User: The target is the divalent-cation tolerance protein CutA from Alphaproteobacteria.

Target sequence: MSHSWTYTTWPDPDSAEAAAKQLIEEKLCACANVFRGMISVYRWQGKVETAQEAIMVLKTRTDLAPALCERIVALHPHDEPCVLSLPVDTAGSAAGFLDWIDRETRPSS

Starting nanobody, numbered sequentially along the chain: QVQLVESGGGLVQPGGSLRLSCAASGFTIGSHNVTWVRQAPGKGPEWIAVISRTGETLRTDSTKGRFTISRDNAKNTLYLQMTSLKPEDTALYYCAKYRDFPSGIEYRGPGTQVTVSS

In silico complex, binder last:
């Protein structure tokens, strides 16, 4: 079983937290971490701008990452949000935590 | 070209209800994720709720389920149904369409004031 973490950015921590609760309820991820106070730097209409944003990182099974992405897009304030899936190195990770991700993303019976 | 115009605010007693409207022109509300935001005096903006282009909704826990976002695509209008209003709900309420990318609001209205006071 391969694992992934999904890096996302949100215009505010409240929208991220609301989405996190829904995504965990749907068992699309095992947990989500919301970090407030992120400064985003980017170019918009020829000018470099900054914005105060939030980061949300979600941990899930790799086979769920596409469905998690689609669901985040459906719940996000932005039409085309930042949603990036990154692989987890199994050998370098705590096995018990990876097992916990598997258990928390298993459909209810 | 693009305009968002909110209405429906006003002075209301605690426990009361209001329905806010946001009429859009220059873009199609049903083709985008659209959002209600509020800002109380001396505070930063607070996200309230989003409705996606597919009709999915998500709302902040801070209002304890008292506010419901909806839209009427035929009228190109976004709504916020507010119930059980409390003094802490006093704020300027505005609708917003965020940029596709990068971050930031692309369009917003001037807002409608909601004041909850006895």
């Amino acid at each position: 079983m391969s694992h992934s973490w999904t890096y996302t950015t949100w215009p505010d921590p409240d929208s991220a937290e609301a989405a996190a609760k829904q995504l965990i309820e749907e068992k699309l991820c095992a947990c989500a971490n919301v970090f407030r106070g992120m400064i985003s730097v980017y170019r918009w209409q020829g000018k470099v701008e900054t914005a105060q944003e939030a980061i949300m990182v979600l941990k899930t099974r790799t086979d769920l990452a596409p469905a998690l992405c689609e669901r985040i897009v459906a719940l996000h304030p932005h039409d085309e949000p930042c949603v990036l899936s990154l692989p987890v190195d199994t050998a370098g990770s705590a096995a018990g935590f990876l097992d916990w991700i598997d258990r928390e993303t298993r459909p209810s019976s | 070209q693009v305009q968002l115009v909110e209405s429906g605010g006003g002075l209301v007693q605690p426990g009361g209800s209001l329905r806010l409207s946001c009429a859009a022109s220059g873009f199609t509300i049903g083709s985008h994720n659209v959002t209600w935001v509020r800002q109380a005096p001396g505070k930063g903006p607070e996200w309230i709720a989003v409705i996606s282009r597919t009709g999915e909704t998500l709302r902040t826990d801070s209002t304890k389920g008292r506010f419901t976002i909806s839209r009427d695509n035929a009228k190109n209008t976004l709504y916020l149904q507010m119930t059980s209003l409390k003094p802490e709900d006093t704020a300027l309420y505005y609708c917003a369409k965020y940029r596709d990318f990068p971050s930031g609001i692309e369009y917003r209205g001037p807002g409608t004031q909601v004041t909850v006071s006895s």

Model: Every structure and binding effect here is a computed prediction, and nothing is measured.

User: The first trial is R53Y. The binder's Arg53, in CDR2, forms a salt bridge with the target's Asp79 and hydrogen-bonds to its backbone. Could R53Y weaken the interaction?

Model: Yes, it is predicted to weaken it. Tyr53 finds no lasting contact, and the binder's Ser103 loses its backbone hydrogen bond to the target's Tyr42. A neutral ring probably cannot replace a positive charge beside this acidic loop.

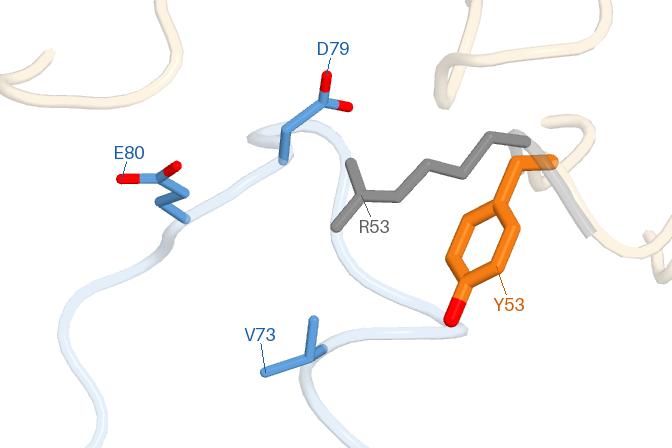
R53Y near the target's Val73, Asp79 and Glu80, with the old side chain gray, the new one orange and target residues blue. Each close-up shows one of several predicted models, with close polar atoms joined by dashes; a bond that most other predictions lack is treated as absent in the text.

User: The binder's Glu56 pairs with the target's Arg71. In CDR3, Arg99 lies against the target's Trp44, pairs with Glu49 and bonds through its backbone to His78. Tell me plainly whether E56W+R99Y helps or harms binding.

Model: It harms predicted binding badly. No reliable bound arrangement emerges, so the new contacts are unknown. Trading salt bridges for bulky rings may be responsible, but neither substitution can be singled out.

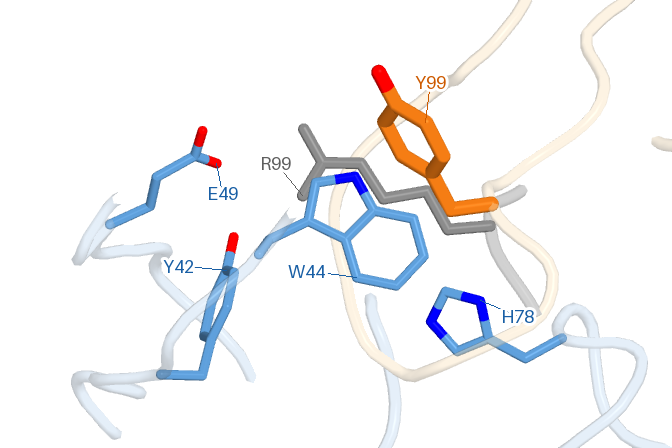
R99Y with the target's Tyr42, Trp44, Glu49 and His78.

User: Asp100 in CDR3 rests on the target's Glu80, close to the similarly negative Asp79. True or false: D100I strengthens binding.

Model: False; predicted binding is essentially unchanged. Ile100 still touches Glu80 and makes backbone hydrogen bonds with both acidic residues. The binder's Ser52 also meets the target's Ala74, and its Arg99 bonds to the target's Tyr42. These contacts do not explain the lack of gain, and the parent sequence stays.

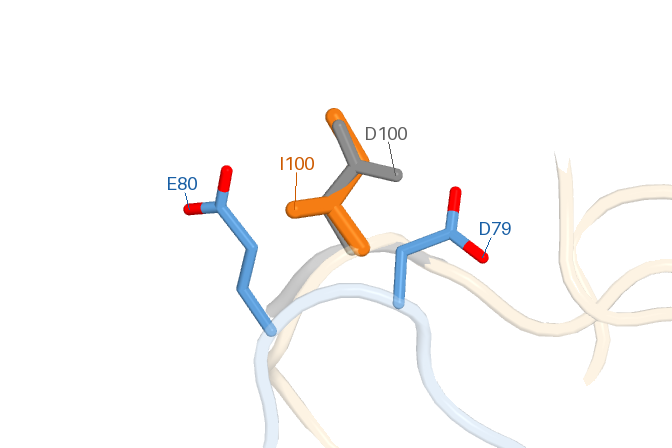
D100I beside the target's Asp79 and Glu80.

User: Along with Asp100, consider the binder's Pro102, which sits against the target's Tyr42 and Trp44. Suppose someone swaps in D100G+P102G. Would that be an upgrade?

Model: No, the prediction is more of a wash. Gly100 bonds through its backbone to the target's Glu80, and Gly102 to His78. Other additions include a salt bridge from the binder's Lys97 to the target's Asp79. The new bonds may just offset the lost packing.

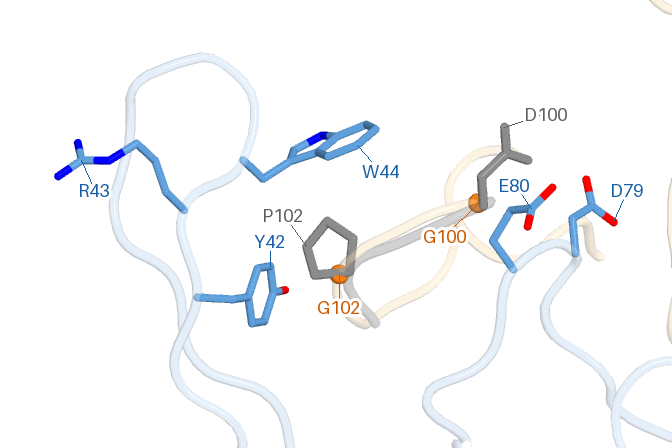
D100G+P102G near the target's Tyr42, Trp44, Asp79 and Glu80.

User: Ser103 in CDR3 touches and hydrogen-bonds to the target's Tyr42 and Glu53. Could S103G weaken the interaction?

Model: Unlikely; it is predicted to strengthen it, so S103G enters the parent sequence. The Gly103 backbone bonds to the target's Glu53 and His78. The binder's Arg99 trades its bond to the target's His78 for one to Tyr42, and the binder's Asp100 gains a backbone bond with the target's Asp79. Removing the side chain probably lets CDR3 settle more comfortably.

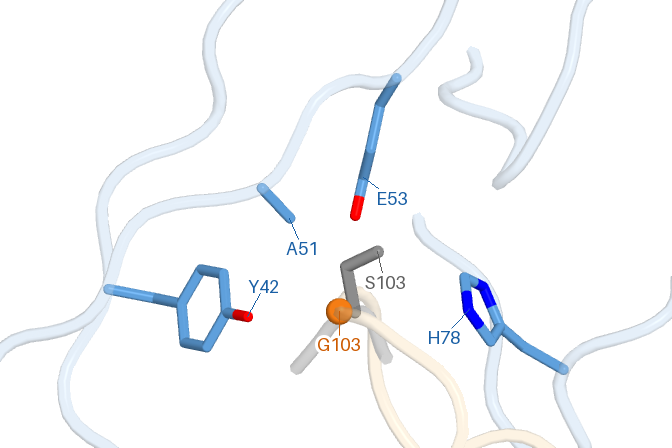
S103G among the target's Tyr42, Ala51, Glu53 and His78.

User: In this parent sequence, Pro102 touches the target's Cys82. Tell me plainly whether P102N helps or harms.

Model: It helps in the predictions, and P102N is carried forward. Asn102 lies against the target's Tyr42, while the binder's Asp100 stops pressing on the target's Asp79. Asparagine may relax proline's backbone constraint while still offering a side chain to the aromatic ring.

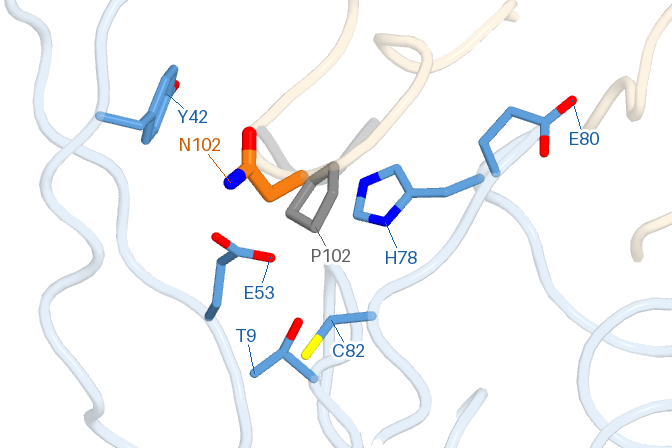
P102N with the target's Tyr42, Glu53, His78 and Cys82.

User: The binder's Leu58, in CDR2, nestles against the target's Ala18, Ala19 and Leu75, and its Asn102 against the target's Tyr42. True or false: L58V+N102R strengthens binding.

Model: False; modelled binding gets weaker. Val58 no longer reaches Ala19. Arg102 keeps the Tyr42 contact, hydrogen-bonds to the target's Thr9 and Ser40, and pairs with Glu53. Reduced hydrophobic packing or the cost of burying arginine could outweigh those bonds, but this trial cannot separate them.

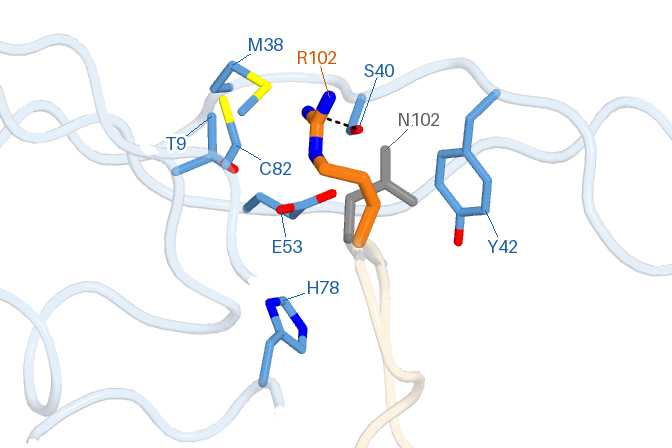
N102R near the target's Thr9, Ser40, Tyr42 and Glu53.

User: Thr35 in CDR1 only grazes the target's Pro77, while the binder's Leu58 covers that hydrophobic patch on the target's helices. Would swapping in T35Y+L58A be an upgrade?

Model: No, a large predicted downgrade. Tyr35 contacts the target's His76 and Pro77 and bonds to the backbone of Leu75 and His76, but Ala58 retains only Leu75. The binder's Ser52 also loses a bond to the target's Ala74. Alanine may leave the patch uncovered, or tyrosine may nudge the binder out of position.

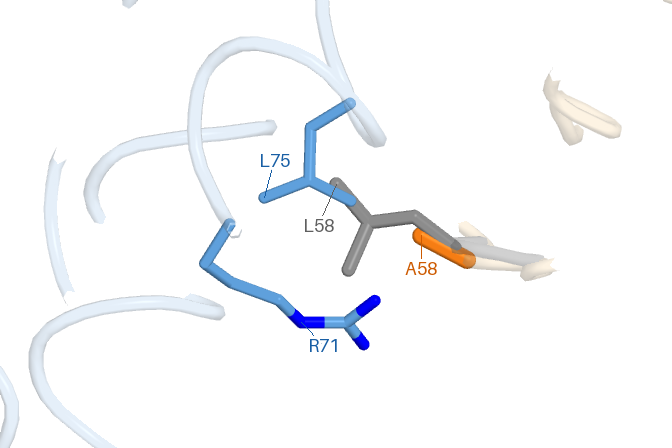
L58A near the target's Arg71 and Leu75, with the old binder laid onto the new pose.

User: Again the binder's Thr35 skims the target's Pro77, and its Gly103 bonds to the target's Glu53 and His78. Could T35R+G103E weaken the interaction?

Model: Yes, it is expected to weaken it severely, and the complex is too uncertain to read contacts from. Glu103 could crowd its site and repel the target's Glu53, though Arg35 may also be too large for its position.

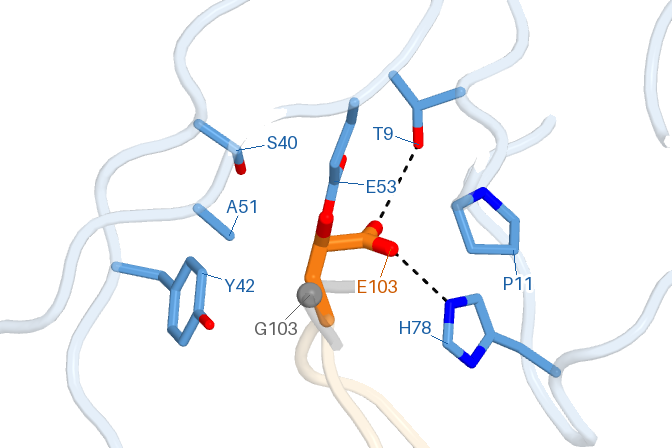
G103E with the target's Tyr42, Glu53 and His78.

User: Glu106 in CDR3 leans on the target's Trp44. Tell me plainly whether E106D helps or harms.

Model: Neither, really, according to the predictions. Asp106 still reaches Trp44, which suggests that the extra length of glutamate matters little. The parent sequence keeps Glu106.

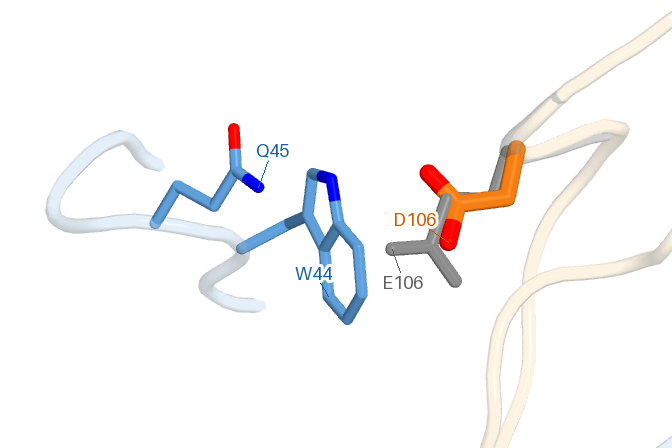
E106D beside the target's Trp44 and Gln45.

User: The binder's Asp100 now shares backbone hydrogen bonds with the target's Asp79 and Glu80, its charge still near Asp79. True or false: D100P strengthens binding.

Model: False; computed binding stays about the same. Pro100 preserves those bonds and adds contact with the target's Trp44. The backbone seems to do the work here, and Asp100 stays.

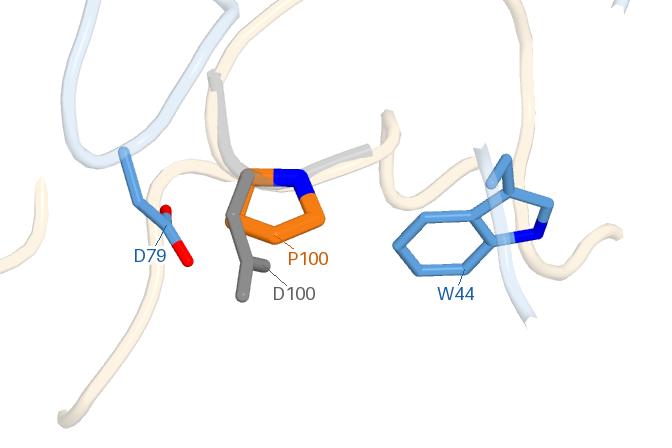
D100P near the target's Trp44 and Asp79.

User: The binder's Arg99 bonds to the target's Tyr42, lies on Trp44 and pairs with Glu49. Suppose someone swaps in R99N. Is that an upgrade?

Model: No, it is predicted to be a wash, so Arg99 remains. Asn99 gives up the Tyr42 bond and the salt bridge but touches and hydrogen-bonds to Trp44. The binder's Phe101 also reaches that ring, and its Glu106 bonds to the target's Gln45. These gains may compensate, so the positive charge looks dispensable.

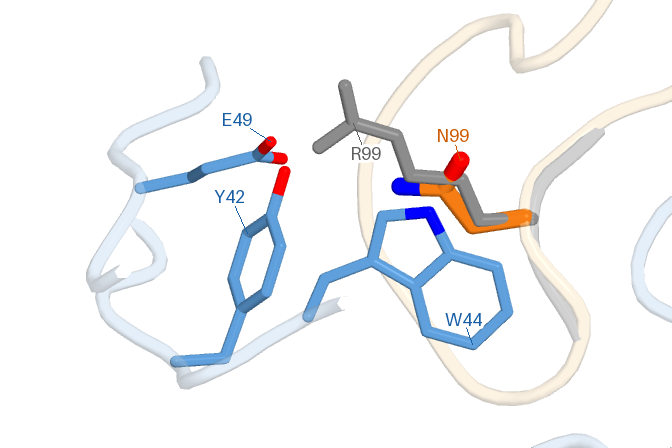
R99N with the target's Tyr42, Trp44 and Glu49.

User: His32 in CDR1 contacts and hydrogen-bonds to the target's Asp79, while the binder's Asp100 holds the backbone of that same loop. Does H32K+D100H help or harm?

Model: It harms predicted binding. Lys32 hardly reaches Asp79, and the binder's Arg53 loses a salt bridge to the target's Glu80. His100 keeps the backbone bonds and adds a hydrogen bond to Asp79. Since position 100 tolerates other residues, losing His32 is the likelier cause, although the trial does not isolate it.

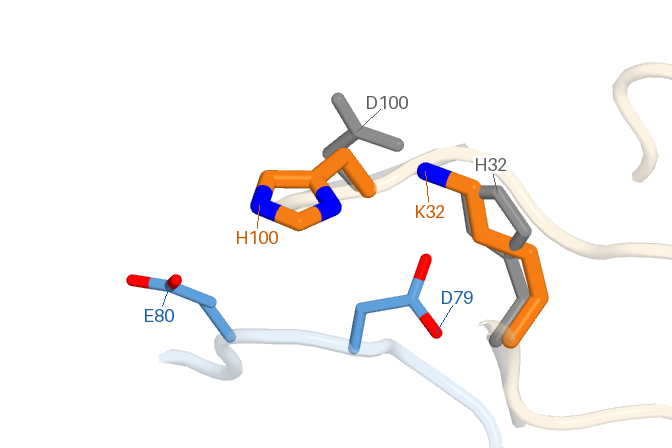
H32K+D100H beside the target's Asp79 and Glu80.

User: In CDR2, Val50 brushes the target's Leu75, His76 and Pro77, and the binder's Ser52 bonds to the backbone of the target's Ala74. Could V50T+S52G weaken the interaction?

Model: Unlikely; modelled binding strengthens, and both substitutions join the parent sequence. Thr50 makes the same light contacts, while Gly52 loses the hydrogen bond and only skims Ala74. The contacts do not explain the gain, and neither substitution can take the credit alone.

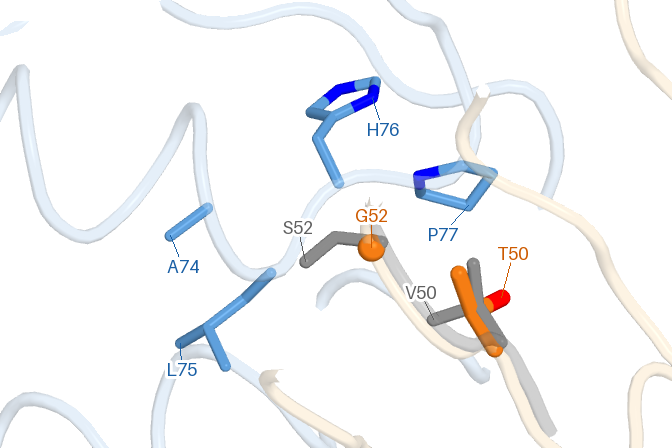
V50T+S52G along the target's Ala74, Leu75, His76 and Pro77.

User: Tyr98 in CDR3 fits against the target's Pro11, Pro77 and His78. True or false: Y98E strengthens binding.

Model: False; predicted binding gets far weaker. Glu98 touches the prolines but loses His78, and a new salt bridge from the binder's Lys97 to the target's Asp79 does not make up for it. This site, lined with rings, probably suits a broad aromatic face much better than a carboxylate that must shed water.

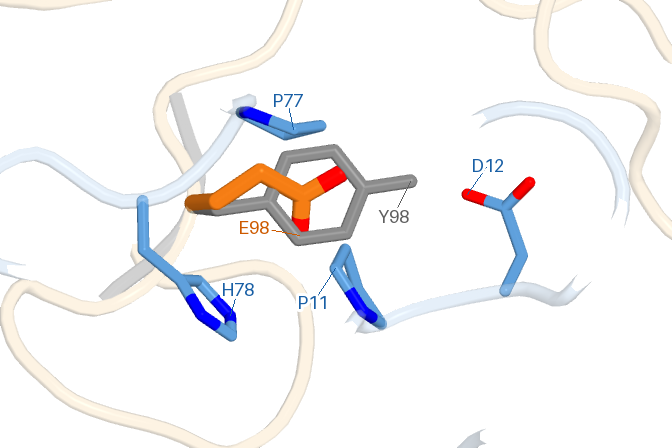
Y98E among the target's Pro11, Asp12, Pro77 and His78.

User: The binder's Asp100 still bonds backbone to backbone with the target's Asp79 and Glu80, despite the nearby negative charge. Would swapping in D100S be an upgrade?

Model: No, the expected effect is a wash, and it is not kept. Ser100 retains those bonds, and the binder's Lys97 pairs with the target's Asp79. Any repulsion from Asp100 apparently costs little.

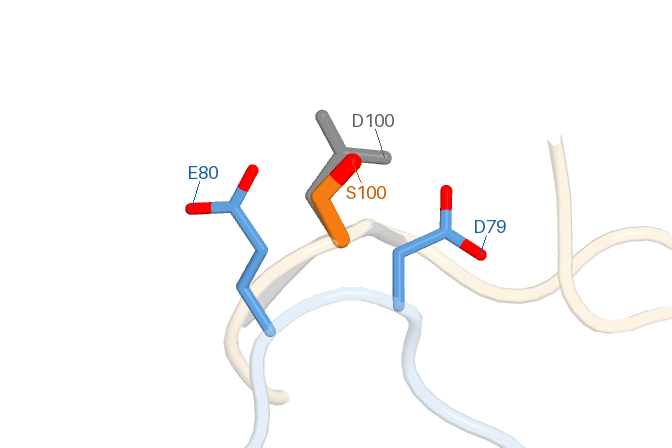
D100S next to the target's Asp79 and Glu80.

User: Which design ranks best overall?

Model: The one carrying V50T+S52G+P102N+S103G, which is predicted to bind far better than the start, with a confidently modelled interface.

Its sequence: QVQLVESGGGLVQPGGSLRLSCAASGFTIGSHNVTWVRQAPGKGPEWIATIGRTGETLRTDSTKGRFTISRDNAKNTLYLQMTSLKPEDTALYYCAKYRDFNGGIEYRGPGTQVTVSS

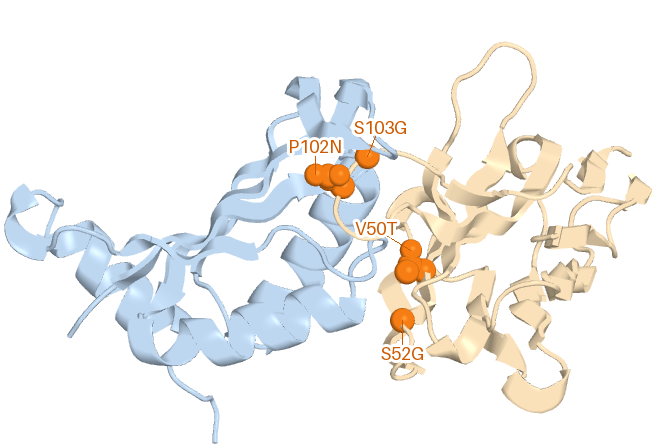
The whole final complex, with the target pale blue, the binder pale orange and the side chains that differ from the start as orange spheres.

User: What does this target want from a binder?

Model: At the target's acidic Asp79 and Glu80 loop, the predictions favor a positive Arg53 on the binder and probably a hydrogen-bonding His32, with Asn33 holding the neighboring target backbone. They favor an aromatic Tyr98 against the target's Pro11, Pro77 and His78, and probably a full-sized hydrophobic Leu58 against its helices. The binder's Trp47 adds packing, and its Glu56 and Asp61 pair with the target's Arg71 and Lys21, though none of these is varied alone.

In CDR3, the predictions prefer glycine at 103, with asparagine beside it at 102. In CDR2, they prefer Thr50 and Gly52 as a pair. Binder position 100 accepts varied side chains, apparently because it works through its backbone. Positions 99 and 106 tolerate shorter polar residues that still reach the target's Trp44.

They argue against replacing the binder's Arg53 with a neutral ring or its Tyr98 with an acid. From paired substitutions only, they also caution against bulky residues at binder position 35, shorter ones at 58, aromatics at 56 and 99, lysine at 32, arginine at 102 and glutamate at 103.